Client: Here is the target, a Nitrosopumilus output domain-containing protein from Nitrososphaeria, possibly a single domain: MQNQHATNHDEFVIRVSKLVREHLTRVLGNSTVMVIDSWLRQRGCRGIEDVCIDPEKVKLYLHMIFRDAAILLENEVARALEEEFLSYPEDNDHVKEVMLIVKKLRTHNR

And the starting nanobody, numbered sequentially along its chain: EVQLVESGGGVVQPGGSLRLSCAASGSVSSIALMAWYRQAPGKQRELVALITPVGITASADSVKGRFTISRVNAKDTVYLQMNSLRPEDTALYYCYMVLIRRGGFVGYWGQGTLVTVSS

Structure prediction before any mutation:
């Protein structure tokens, strides 16, 4: 029975995406985040939800919009993800996945 | 179409203060982000501080506690209050704004204002 495993992953993606959207909205405002979503969808993304699937792609697009200022936004999101998942068991596969996302968000070009 | 004009730069002794300002002119649409950058001789341009339209701010660790970014009312003007200045703060300071345009975003740079911190 693999439905439970797939359902847990879908819930994970929804949860991370909601958290990222909430934090970006708190920092940038709803109007800006709505335009980011639309801008990403025009480029074949599902909007901010793609952070779980391809965080480097979302990071690339934030840098196209905000240049080096994107680093501060990415760090804020990384902090929020870490804090949300601190209460989960460390051997949880989703915690490991979040920490990989956090690591990728905190990596920046010179 | 949009021009950013910085002012407030100058020569100051260590420990002194300066206040930089940046005003946007022209057809200014909705602003997504306002920021100050700086570039010291021989170094890469670096982000100093940013402010969002909702008033959230962030700054580089090297200036945290000494520099404060702010804006006045809903004006298209941003300020950088620089206190406890050090020689390493010597740089050309640039204003940067990201505007929302139909179909996306456009970034604009000012020409820069020079800050020199020396005895």
């Amino acid at each position: 029975m693999q439905n439970q495993h797939a359902t847990n992953h879908d819930e994970f993606v929804i949860r991370v995406s909601k958290l990222v959207r909430e934090h970006l909205t708190r920092v940038l405002g709803n109007s800006t985040v709505m335009v980011i979503d639309s801008w990403l969808r025009q480029r074949g993304c599902r909007g901010i939800e793609d952070v779980c699937i391809d965080p480097e792609k979302v990071k690339l697009y934030l840098h196209m919009i905000f240049r080096d200022a994107a680093i501060l936004l990415e760090n804020e999101v990384a902090r929020a993800l870490e804090e949300e998942f601190l209460s989960y068991p460390e051997d949880n596969d989703h915690v490991k996945e979040v920490m990989l996302i956090v690591k990728k968000l905190r990596t920046h070009n010179r | 179409e949009v021009q950013l004009v910085e002012s407030g730069g100058g020569v100051v002794q260590p420990g002194g203060s300066l206040r930089l300002s940046c005003a946007a002119s022209g057809s200014v649409s909705s602003i997504a982000l306002m920021a100050w950058y700086r570039q010291a001789p021989g170094k890469q341009r670096e982000l100093v501080a940013l402010i969002t339209p909702v008033g959230i701010t962030a700054s580089a660790d090297s200036v945290k506690g000494r520099f404060t970014i702010s804006r006045v009312n809903a004006k298209d003007t941003v300020y950088l209050q620089m206190n406890s200045l050090r020689p390493e703060d010597t740089a050309l300071y640039y204003c940067y704004m990201v505007l929302i345009r139909r179909g996306g975003f456009v970034g604009y740079w000012g020409q820069g204002t020079l800050v020199t911190v020396s005895s």

Where is the site?

Consultant: It is mostly helical, spanning target residues from Arg26 to Trp39 and from Ile65 to Glu76. The nanobody's CDR2 covers target Val27, Leu28 and Leu72, CDR1 meets Phe66, and CDR3 reaches Thr32, Val35 and Trp39. Every structure and binding verdict here comes from computation, not measurement. Each variant is compared with the parent, the best design so far.

Client: True or false: with Leu33 to Phe and Val98 to Met, the nanobody no longer binds as well as the parent.

Consultant: True, predicted binding is far weaker. Leu33 in CDR1 and Val98 in CDR3 both rest against target Phe66, and the variant has no reliable placement. Two larger side chains may crowd that ring.

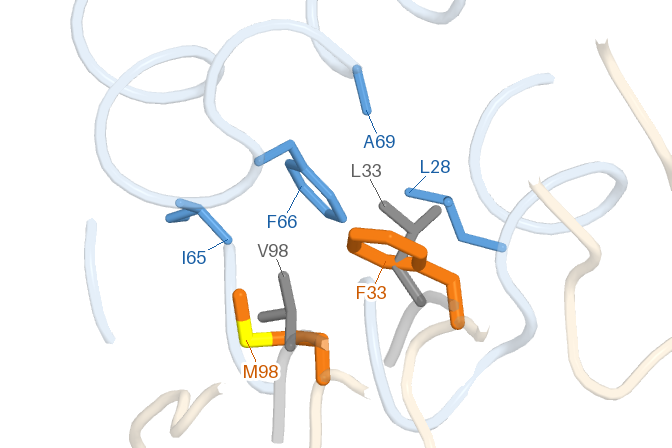
Leu33 to Phe and Val98 to Met near target Ile65 and Phe66, with old side chains gray, new ones orange and target residues blue. Each close-up shows one of several predicted models, with close polar atoms joined by dashes; the discussion ignores those that don't recur across predictions.

Client: Say whether Leu33 to Phe with Gly104 to Ile raises binding.

Consultant: It doesn't; predicted binding drops sharply, again without a dependable pose. Phe33 is common to both failures, but CDR3's Gly104, which skims target Val35 and Trp39, may also lack room for a side chain.

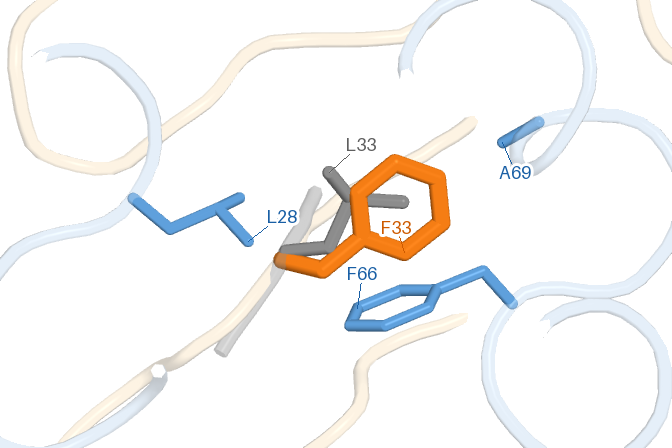
Leu33 to Phe beside target Leu28, Phe66 and Ala69.

Client: Can the variant with Val98 to Trp and Ile100 to Leu out-bind the parent?

Consultant: No, it is predicted to fall far short. The parent's contacts, Val98 with target Phe66 and Ile100 with target Thr32 and Val35, give way to an uncertain pose. Tryptophan's bulk is a plausible cause, though not isolated.

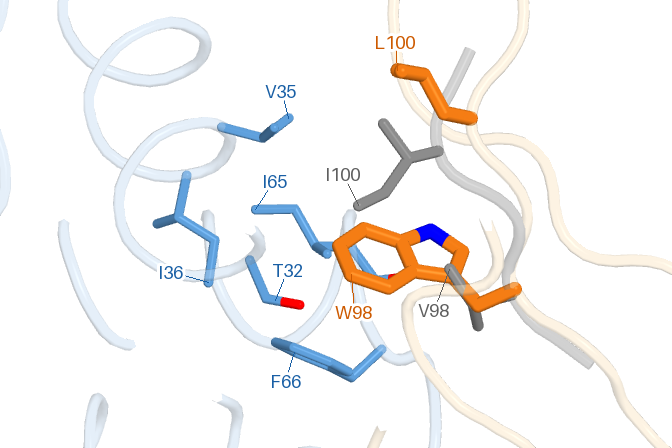
Val98 to Trp and Ile100 to Leu near target Thr32, Val35 and Phe66.

Client: After Ile31 to Leu, Leu50 to Met, Ile56 to Phe and Ala58 to Met, how well does it bind?

Consultant: Probably better than before, so this becomes the parent. In CDR2, Phe56 keeps target Val27, Met58 keeps target Leu72, and both now reach Glu76, suggesting that larger side chains cover more helix. Leu31 in CDR1 grazes target Thr32, while Met50 loses target Ala69 and Val98 loses target Phe66. No mutation earns the credit alone.

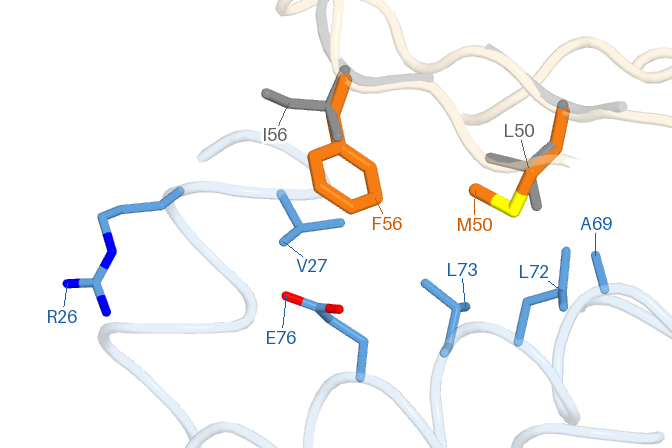
Leu50 to Met and Ile56 to Phe near target Val27, Leu72 and Glu76.

Client: True or false: with Leu33 to Pro, Val54 to Glu and Phe105 to Leu, it binds less well than the parent.

Consultant: True, far less well by prediction, and no convincing complex forms. Proline may distort CDR1 at target Phe66, glutamate puts charge near target Val27, and CDR3 gives up a ring touching target Thr32, Val35, Ile36 and Ile65.

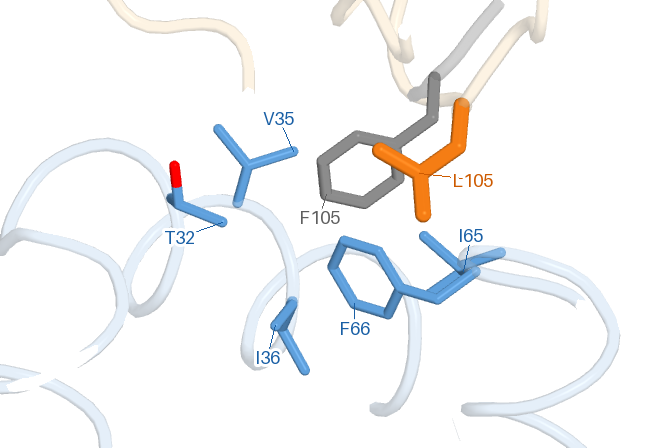
Phe105 to Leu, overlaid on the parent's pose, near target Val35, Ile36 and Ile65.

Client: Say whether Ala32 to Gln, Met50 to Leu and Val54 to Glu raise binding.

Consultant: They don't; modelled binding falls steeply and the pose is unresolved. Leu50 already served in the starting design, so I suspect the larger polar residues, at spots where Ala32 only brushes target Thr32 and Val54 brushes target Arg26, Val27 and Gly29.

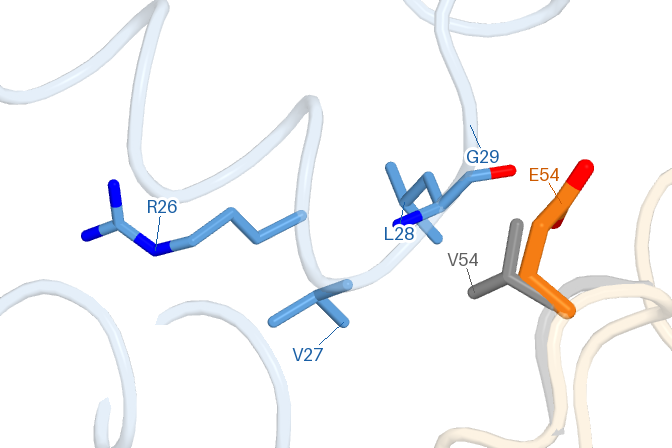
Val54 to Glu, overlaid on the parent's pose, beside target Arg26 through Gly29.

Client: Can the variant with Thr52 to Val, Phe56 to Gly, Ser59 to Gly and Ile100 to Phe beat the parent?

Consultant: No, it trails badly in prediction, with no trustworthy pose. Valine lacks the hydroxyl Thr52 likely uses to hydrogen-bond to target Val27's backbone. The glycines remove a contacting ring and may loosen CDR2, while Phe100 may crowd target Thr32 and Val35.

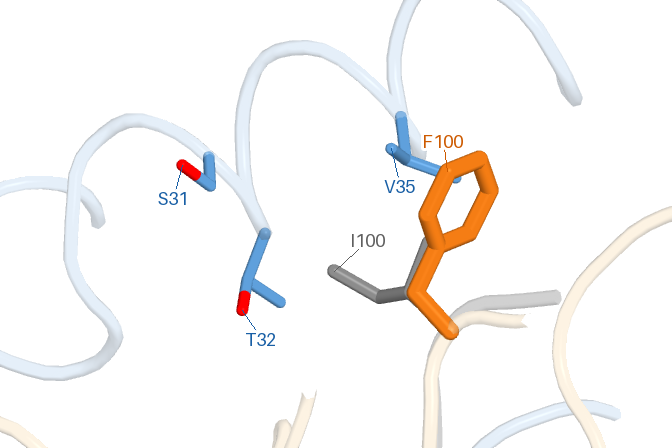
Ile100 to Phe, overlaid on the parent's pose, near target Ser31, Thr32 and Val35.

Client: After Ala32 to Val and Gly103 to Leu, how well does it bind?

Consultant: Probably much less well. Val32 gains contact with target Thr32 and Phe66, but Leu103 loses glycine's light touch on target Trp39. Framework Tyr37 also leaves target Asp68, and Phe105 leaves target Thr32, so the added bulk may shift the fit.

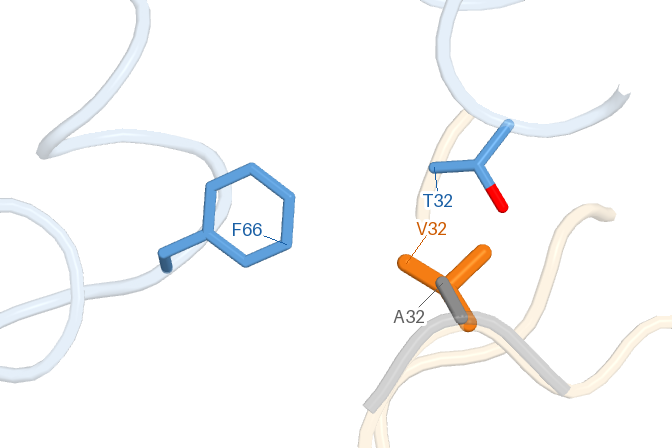
Ala32 to Val beside target Thr32 and Phe66.

Client: True or false: with Ser30 to Gly, Leu33 to Asp, Phe56 to Thr and Met58 to Leu, it no longer matches the parent.

Consultant: True, predicted binding is weaker. Thr56 hydrogen-bonds to target Val27's backbone but loses Glu76. Asp33 still meets target Phe66, probably a poor neighbor for a negative charge. Leu58 keeps methionine's contacts, and position 30 stays off the interface.

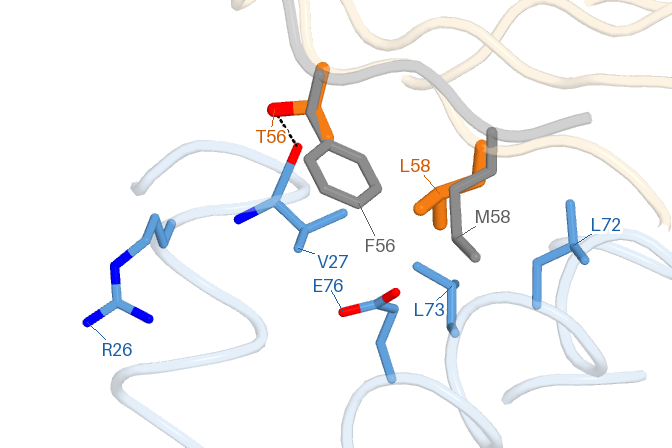
Met58 to Leu and Phe56 to Thr near target Val27, Leu72 and Glu76.

Client: Say whether Val98 to Leu, Arg102 to Gly and Gly107 to Asp raise binding.

Consultant: They do in the prediction, and all three CDR3 mutations carry forward. Leu98 regains target Phe66, Gly102 edges toward target Val35, and Asp107 forms a salt bridge with target Arg67, where glycine had no contact. Met50 adds target Ala69 and Leu73, although Tyr96 and Phe105 shed contacts. Charge pairing and a better hydrophobic fit plausibly both help.

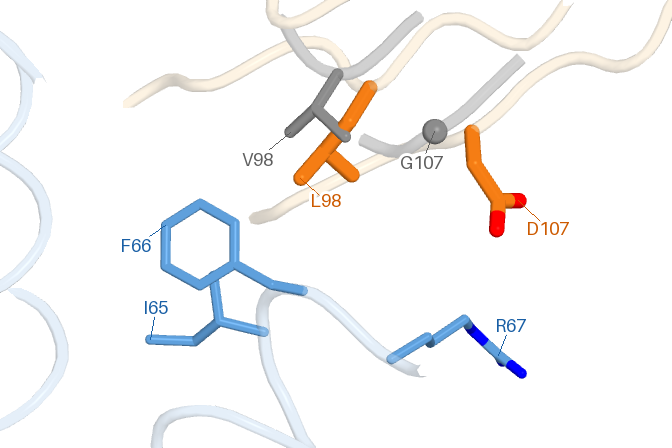
Val98 to Leu and Gly107 to Asp near target Ile65, Phe66 and Arg67.

Client: Can the variant with Met50 to Leu and Met58 to Leu out-bind the parent?

Consultant: Yes, by prediction it can, making it the new parent. Leu50 keeps target Ala69 and Leu72 but drops Leu73; Leu58 keeps target Leu72 and Leu73 and adds Glu76. Leucine is less flexible, so it may cost less to settle against this helix. Both mutations appear in earlier losing variants, which shows how companions can cloud a verdict.

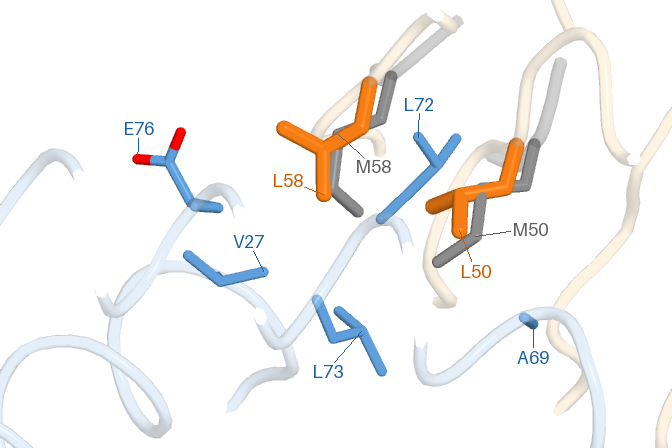
Met58 to Leu and Met50 to Leu along target Ala69, Leu72, Leu73 and Glu76.

Client: After Thr52 to Ile and Val54 to Trp, how well does it bind?

Consultant: Probably far less well, and its position is uncertain. Isoleucine cannot supply threonine's side-chain hydrogen bond to target Val27, and tryptophan may be awkward where Val54 nestles against target Leu28 and Gly29.

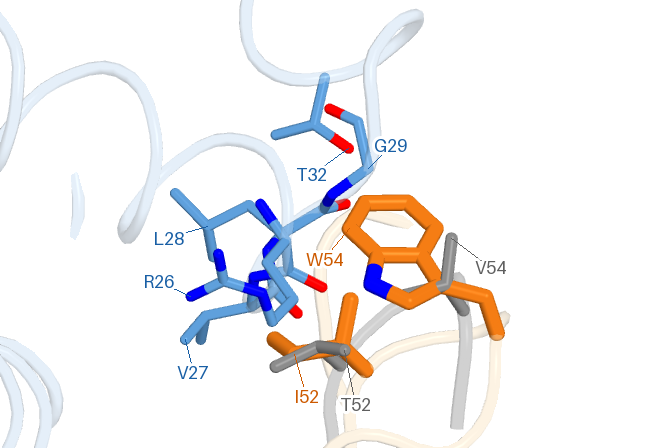
Val54 to Trp and Thr52 to Ile, overlaid on the parent's pose, near target Val27, Leu28 and Gly29.

Client: True or false: with Leu31 to His, Leu50 to Tyr, Leu58 to Asn and Arg101 to Met, it binds less well than the parent.

Consultant: True, the predicted loss is large. His31 leaves target Ser31, and Tyr50 loses target Ala69. Asn58 hydrogen-bonds to target Glu76 but abandons Leu72 and Leu73, apparently a poor trade for hydrophobic cover. Position 101 still just skims target Val35.

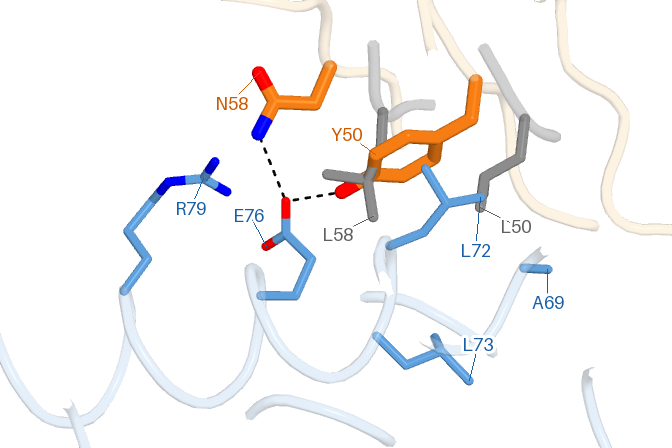
Leu50 to Tyr and Leu58 to Asn near target Ala69, Leu72, Leu73 and Glu76.

Client: Say whether Val54 to Lys with Ile100 to Leu raises binding.

Consultant: It doesn't; it lowers predicted binding. Lys54 keeps target Gly29 and swaps Leu28 for Val27. Leu100 keeps isoleucine's contacts and adds target Ser31, which the nanobody's Leu31 loses. With gains elsewhere too, the contacts don't clearly explain the drop.

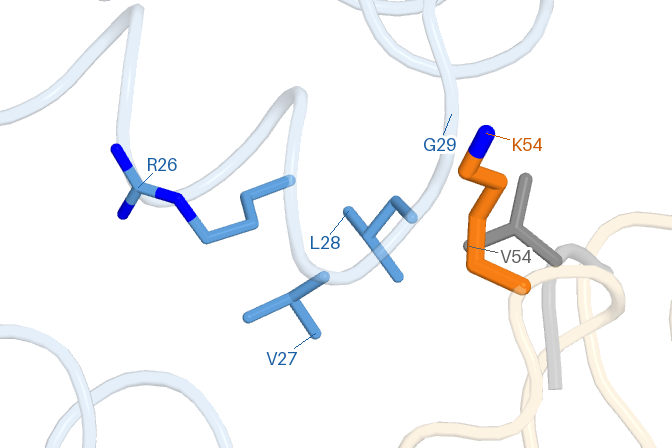
Val54 to Lys beside target Arg26 through Gly29.

Client: Can the variant with Val54 to Tyr and Phe105 to Val outdo the parent?

Consultant: No, it is expected to bind far more weakly. Tyr54 retains valine's contacts, but Val105 holds only target Ile65, losing Val35 and Trp39. Ile100 also shifts from target Thr32 to Phe66. The missing ring seems the likelier cause.

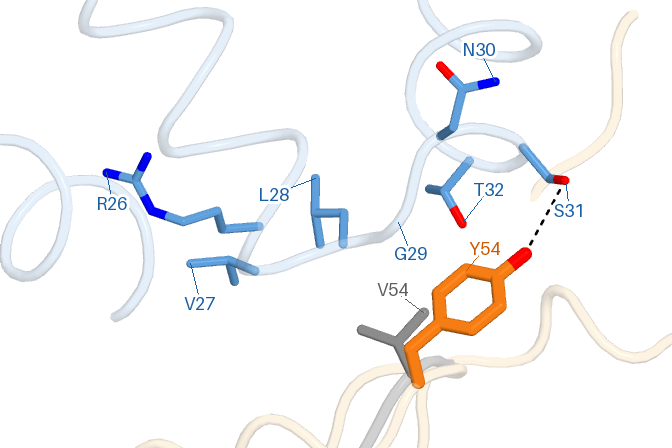
Val54 to Tyr near target Val27, Leu28 and Gly29.

Client: After Thr57 to Pro and Val106 to Pro, how well does it bind?

Consultant: Probably better than before, and both are kept. Neither position holds a contact with the target, before or after, but Asp107 now also lies snugly against target Arg67. Proline restricts the backbone, so these may steady CDR2 and CDR3 in useful shapes.

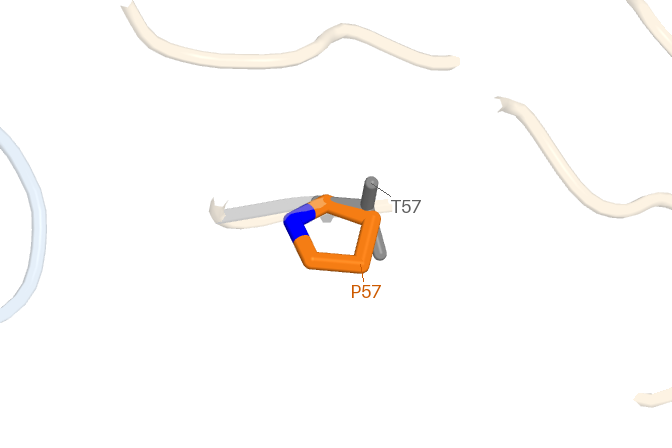
Thr57 to Pro, with no target residue close enough to be drawn.

Client: True or false: with Phe56 to Lys and Leu58 to Met, it no longer binds as well as the parent.

Consultant: True, it is predicted to bind less well. Lys56 keeps target Val27 but loses Glu76, despite their opposite charges. Met58 adds target Val27, while Asp107 loses its close fit against target Arg67. A flexible lysine may replace the ring poorly.

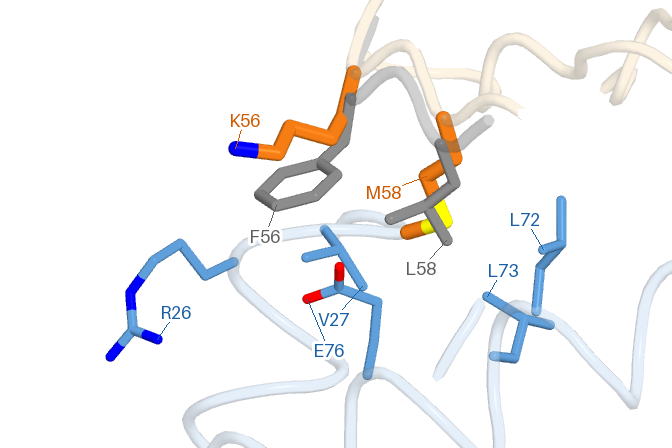
Leu58 to Met and Phe56 to Lys near target Val27, Leu72 and Glu76.

Client: Which design is best overall?

Consultant: The variant that adds Pro57 and Pro106. It also carries Leu31, Phe56, Leu58, Leu98, Gly102 and Asp107, and is predicted to bind far better than the start, in a confidently modelled complex.

Its sequence is: EVQLVESGGGVVQPGGSLRLSCAASGSVSSLALMAWYRQAPGKQRELVALITPVGFPLSADSVKGRFTISRVNAKDTVYLQMNSLRPEDTALYYCYMLLIRGGGFPDYWGQGTLVTVSS

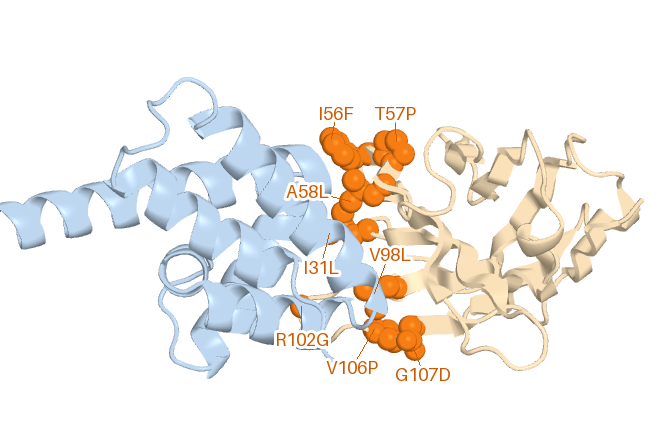
The whole final complex, with the target pale blue, the nanobody pale orange and side chains that differ from the start as orange spheres.

Client: What does this target want from a binder?

Consultant: The predictions favor fitted hydrophobic side chains: Leu33 and Leu98 at target Phe66; Leu47, Leu50 and Leu58 around target Leu72; Phe56 between target Val27 and Glu76; Val54 at target Leu28 and Gly29; Ile100 at target Thr32 and Val35; and Phe105 at target Trp39 and Ile65. They also favor two polar anchors, Thr52 at target Val27's backbone and Asp107 at target Arg67, plus prolines at noncontact positions 57 and 106.

Mutations always come in groups here, so individual lessons remain inferences. The predictions argue against aromatic bulk at nanobody positions 33, 50, 98 and 100, enlarging Ala32, Gly103 or Gly104, charged or large residues at 54, removing the hydroxyl at 52 or the rings at 56 and 105, and trading hydrophobic cover for a lone hydrogen bond.